The target is an orphan protein from Pseudoalteromonas.

Target sequence: MDMNFKTSQSNAFLCKVSDASTAKPIGVFSAPTPDENPYKALFNPKGYNFLNIPMSEFKNILNEIIKLERDIRISKWGEGARPDEFSYQLNRIANAIATTQFNGKIDISCYFLKRVEEAKEMIGEDCISFIQVHNSISQLYNTVLQLTSEEGFRAIQNKALAHLKNQQAFA

Starting minibinder sequence: MTKEEILKEIKELIKDNEEFQKLLEMAENGEIDAEDAIFIIYDLVKEKGIDKKKGKKLFMLLYKYQNA

Folding the sequences together gives this model.
């Protein structure tokens, strides 16, 4: 099933990279991981600068986080377990960039802030449910802030390490 | 409005737009929630020069459909 929609690059231009390229990377990780590590993007020795990262690289990181959360959920509660709130928000982020064709480096948080602002503007405030819809769309941005922060990304790395250790114990 | 009446109105609204038809299919298959469809609708409205009011109407109908 081919769900790719072509989009313009205008949103990406609103979040052009400035001198953010000198920002301190987050998630620097230099310890060894197992050779059979399905979450390799989460353990980049140089870390990531989410203020200046190719969208394709962010998509790959996001997809590995989604896979990790699914693998943990299945391991704990079986194949039919429902996603938790964090997994739900991760899928929403992935859907919001599924059609993005931008091929340069971008500030991820600025990009999603602008996407949320554009969505709210198009919806407007003249419908009965707009507060609920606007708040739901804003939750997407809050999740992006969490997963691209040092503390949030470290928490994801720690989950992945614990999961990998747990899989070795039961292999 | 019933869920069936909402769906009929959506199909009439999007009958001449293949990209919106694909979006409805994604929503029906559970591949995207209606509230997230706004991001795809926005991009299609800008790319294809579609009337912004038509895009907003589609969003509101999809939202109603999923919550009916």

All structures and outcomes described here are computed predictions, not laboratory measurements.

## Step 1

What does F39E, in the binder's third helix, do to the starting template?

It is expected to reduce affinity sharply. F39 lies against target A96, R115, A119 and L140, whereas the glutamate variant cannot be placed reliably. This largely nonpolar pocket probably tolerates a charge poorly.

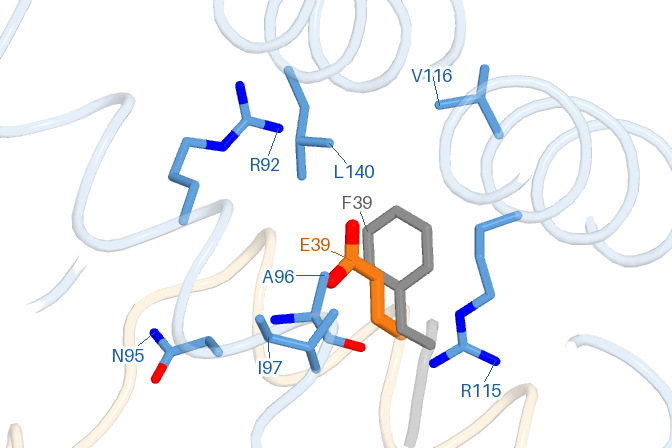
F39E overlaid on the template's pose near target A96, R115 and L140, with the old side chain gray, the new orange and target residues blue. Dashes in these pictures mark polar contacts in a single prediction; some don't hold up in repeat predictions, and the text doesn't count them.

## Step 2

How does F39W/K56V fare?

The pair is expected to reduce affinity. W39 reaches further, to target V116 and I137, but the binder shifts. In helix 4, V56 touches target M122, giving up lysine's salt bridge to D126 and hydrogen bond to the I123 backbone. Either substitution could be responsible.

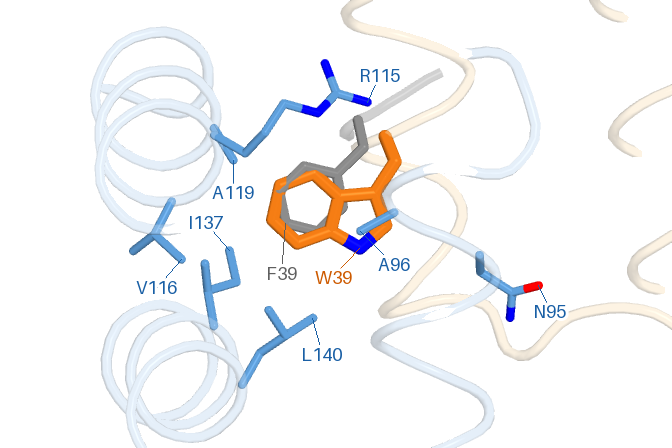
F39W beside target A96, V116, I137 and L140.

## Step 3

What follows from A27V/E47Q, in helices 2 and 3?

Together they are expected to enhance affinity, and both enter the template. Position 27 makes no lasting contact before or after. Unlike glutamate, Q47 hydrogen-bonds to the backbone of target T99 and rests against Q101, while binder I40 and D43 also gain packing on T99. Engaging this target loop is a plausible explanation, though neither substitution is tested alone.

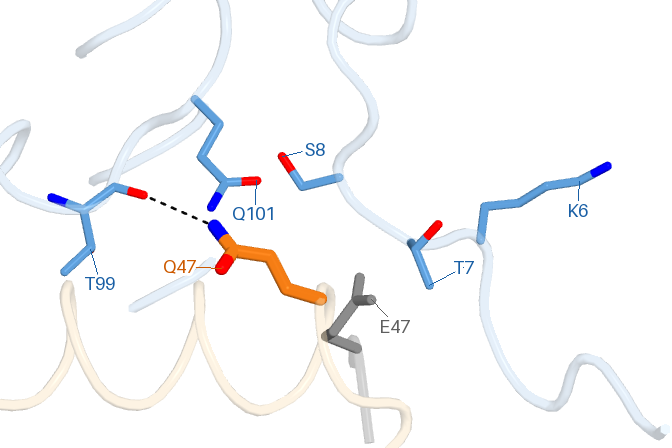
E47Q near target T99 and Q101.

## Step 4

What happens with D43H, in helix 3?

A large reduction in affinity is expected. D43 forms a salt bridge with target R115 and a hydrogen bond with T99; with histidine, no dependable pose emerges. The site appears to need aspartate's compact negative charge.

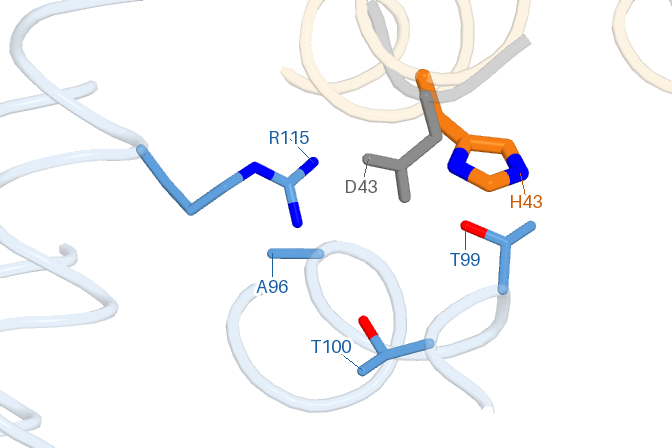
D43H near target T99, T100 and R115.

## Step 5

How does Q47P compare with the template?

Proline is expected to reduce affinity. Glutamine's contacts with target T99 and Q101 disappear. Proline has no side-chain hydrogen-bond donor and may also distort the helix.

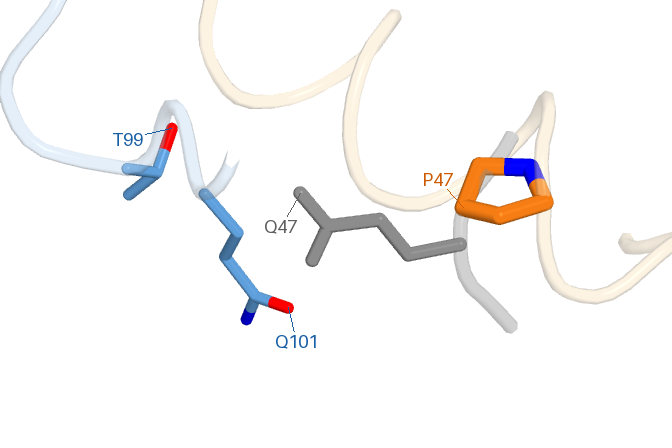
Q47P beside target T99 and Q101.

## Step 6

What is the effect of F39L?

Affinity is expected to fall steeply. L39 touches target R115 and V116 but loses phenylalanine's packing on A96, A119 and L140, and binder I40 and D43 let go of target T99. Being hydrophobic seems insufficient without the shape to fill the pocket.

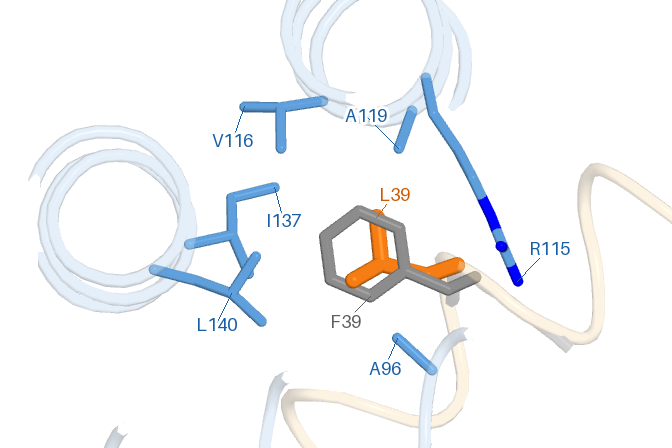
F39L among target A96, R115, V116 and L140.

## Step 7

What does I38V/I40Y do in helix 3?

It is expected to reduce affinity. V38 keeps isoleucine's target partners A119, M122 and I123, while Y40 adds target N95 and A98 to the existing T99 contact. Binder D43 stops packing on T99, but the contacts do not clearly explain the decline or single out either substitution.

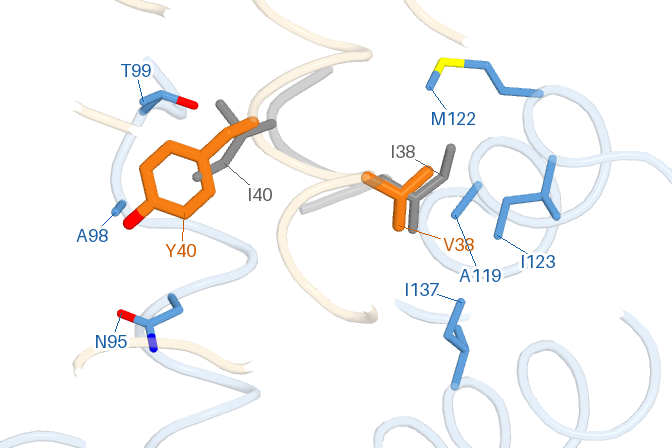
I38V/I40Y with target N95, T99, A119, M122 and I123.

## Step 8

What about F39I/I40G?

This combination is expected to reduce affinity greatly. No trustworthy pose is found, so the new contacts are unknown. Losing the ring at 39 may underfill the pocket, while glycine removes the side chain that meets target T99 and could loosen the helix.

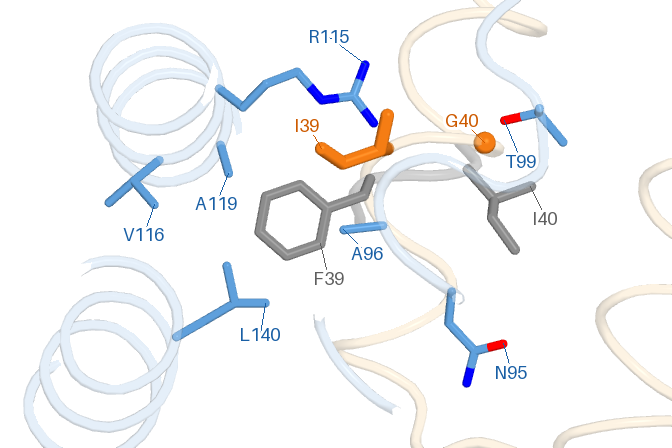
F39I/I40G overlaid on the template's pose near target A96, T99, R115 and L140.

## Step 9

And F39I/I40Q?

Again, a large drop in affinity is expected. Of phenylalanine's target partners, I39 retains only A96. Q40 hydrogen-bonds to the target's N95 backbone instead of touching T99, and binder E35 loses its salt bridge to target R92. The shared F39I is a likely cause in both pairs, but is not isolated.

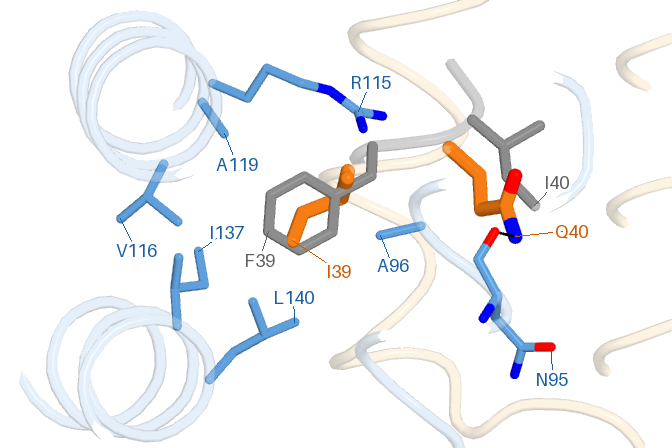
F39I/I40Q near target N95, A96 and R115.

## Step 10

What comes of I50V, in a binder loop?

Affinity is expected to stay about the same. Neither side chain maintains contact with the target, so trimming a methyl group probably matters little. The template keeps I50.

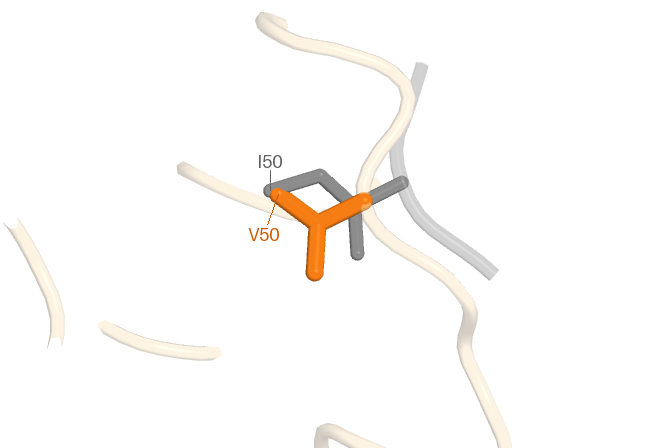
I50V, with no target residue close enough to draw.

## Step 11

How does E31L/F59H fare?

A marked reduction in affinity is expected. In the template, the backbone of loop residue E31 hydrogen-bonds to target N95, and F59 in helix 4 lies against target I123. The variant has no reliable placement. Histidine may be too polar for that patch, though E31L could contribute too.

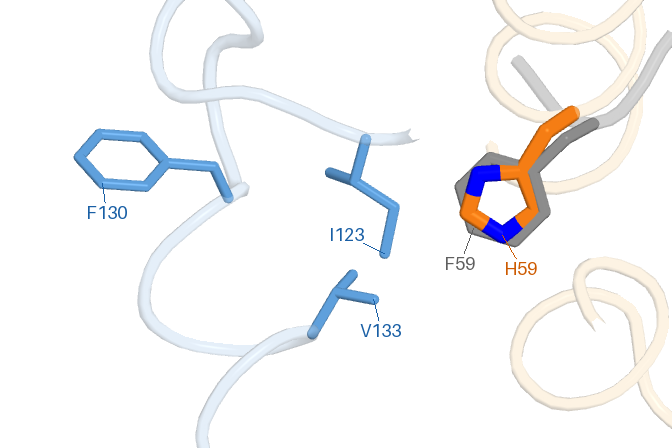
F59H near target I123, F130 and V133.

## Step 12

What does Q47R do?

It is expected to leave affinity essentially unchanged, and Q47 stays. Arginine preserves both the hydrogen bond to the target's T99 backbone and the packing on Q101. A long side chain that donates a hydrogen bond seems to suffice.

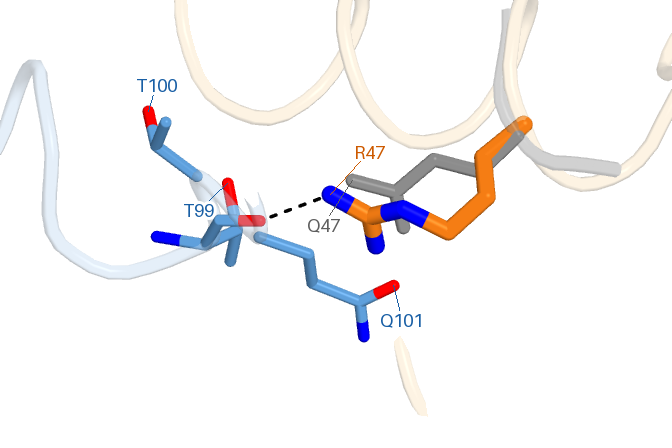
Q47R alongside target T99, T100 and Q101.

## Step 13

What happens with F39W alone?

Tryptophan is expected to reduce affinity substantially. It again adds target V116 and I137 to its neighbors, but the binder moves, breaking the hydrogen bonds from binder E31 to target N95 and binder Q47 to target T99. The larger ring apparently fits only at the expense of contacts elsewhere.

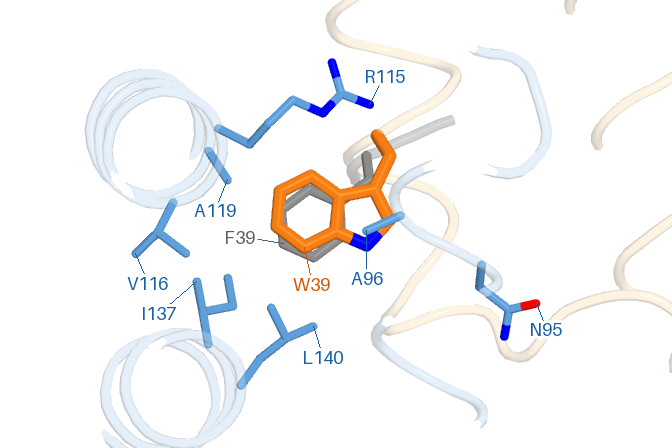
F39W among target A96, R115, V116, I137 and L140.

## Step 14

What is the effect of Y42M, in helix 3?

Methionine is expected to enhance affinity and joins the template. Tyrosine rests on target E118 and M122; M42 rests on E118 and A119, and binder K46 gains a salt bridge to E118. The slimmer, flexible side chain may fit the target helix better and leave room for that charge pair.

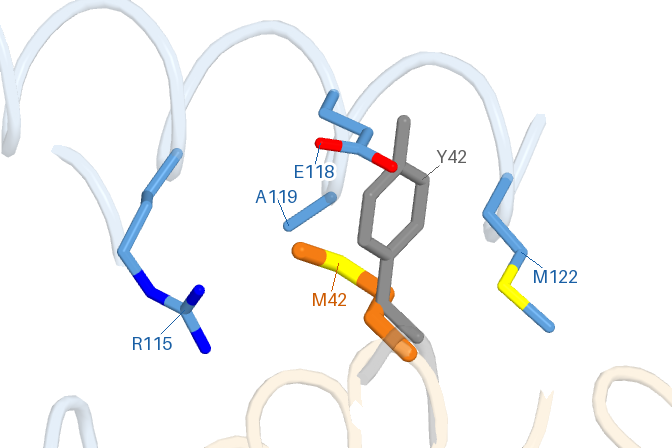
Y42M beside target E118, A119 and M122.

## Step 15

How does I40E compare with the template?

It is expected to reduce affinity. I40 only grazes target N95 and T99. E40 packs on T99, but binder E31 loses its hydrogen bond to target N95, and binder D43 its bond to the target's T100 backbone. Another negative charge near D43 may unsettle these interactions.

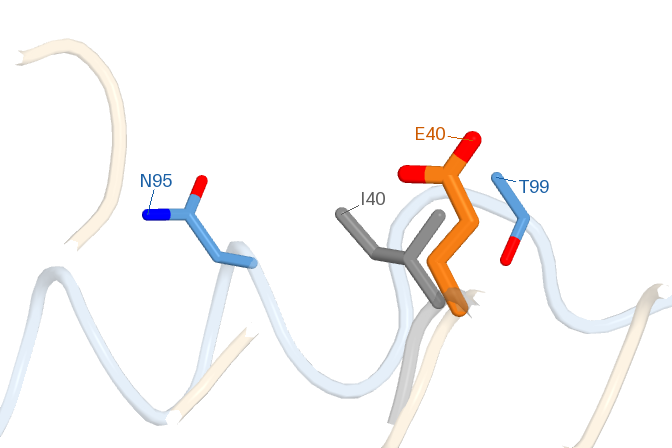
I40E near target N95 and T99.

## Step 16

What follows from I32E/I41M, in a loop and helix 3?

The pair is expected to reduce affinity strongly. E32 keeps isoleucine's packing on target N95 and adds a hydrogen bond to it, while M41 loses a faint touch on target M122. These small differences do not explain the decline; the isoleucines may support the binder's own fold.

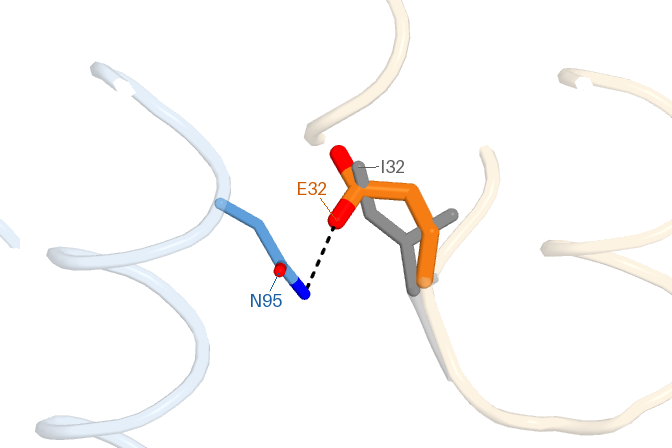
I32E beside target N95.

## The resulting design

The best design carries A27V/Y42M/E47Q and is expected to bind far more strongly than the starting minibinder.

Final sequence: MTKEEILKEIKELIKDNEEFQKLLEMVENGEIDAEDAIFIIMDLVKQKGIDKKKGKKLFMLLYKYQNA

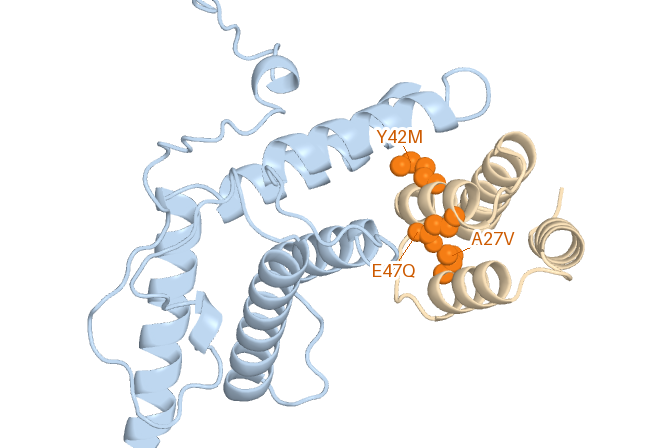
The final complex, with the target pale blue, the binder pale orange and the substituted side chains as orange spheres.

## What the target wants

The predictions favor an interface built around binder helix 3, with F39 filling the pocket of target A96, R115, V116, A119 and L140. Every variant that replaces it fares worse, whether the newcomer is charged, aliphatic or larger. Beside it, they favor aspartate at 43, linking target R115 to T99 and T100; methionine over tyrosine at 42, with binder K46 pairing with target E118; and glutamine or arginine at 47 to reach the T99 backbone.

Other modelled contacts are less directly tested. Binder E35 and D36 pair with target R92, D33 hydrogen-bonds to target Y88, and K56 pairs with target D126. Nonpolar binder I38 and F59 cover target I123, while M60 and Y63 meet target C127 and V133.

The predictions argue against histidine at 43, proline at 47 and glutamate at 40, and suggest caution in replacing I32 and I41 or E31 and F59 together. They reward a side chain that fits while preserving nearby contacts over one that simply touches more of the target.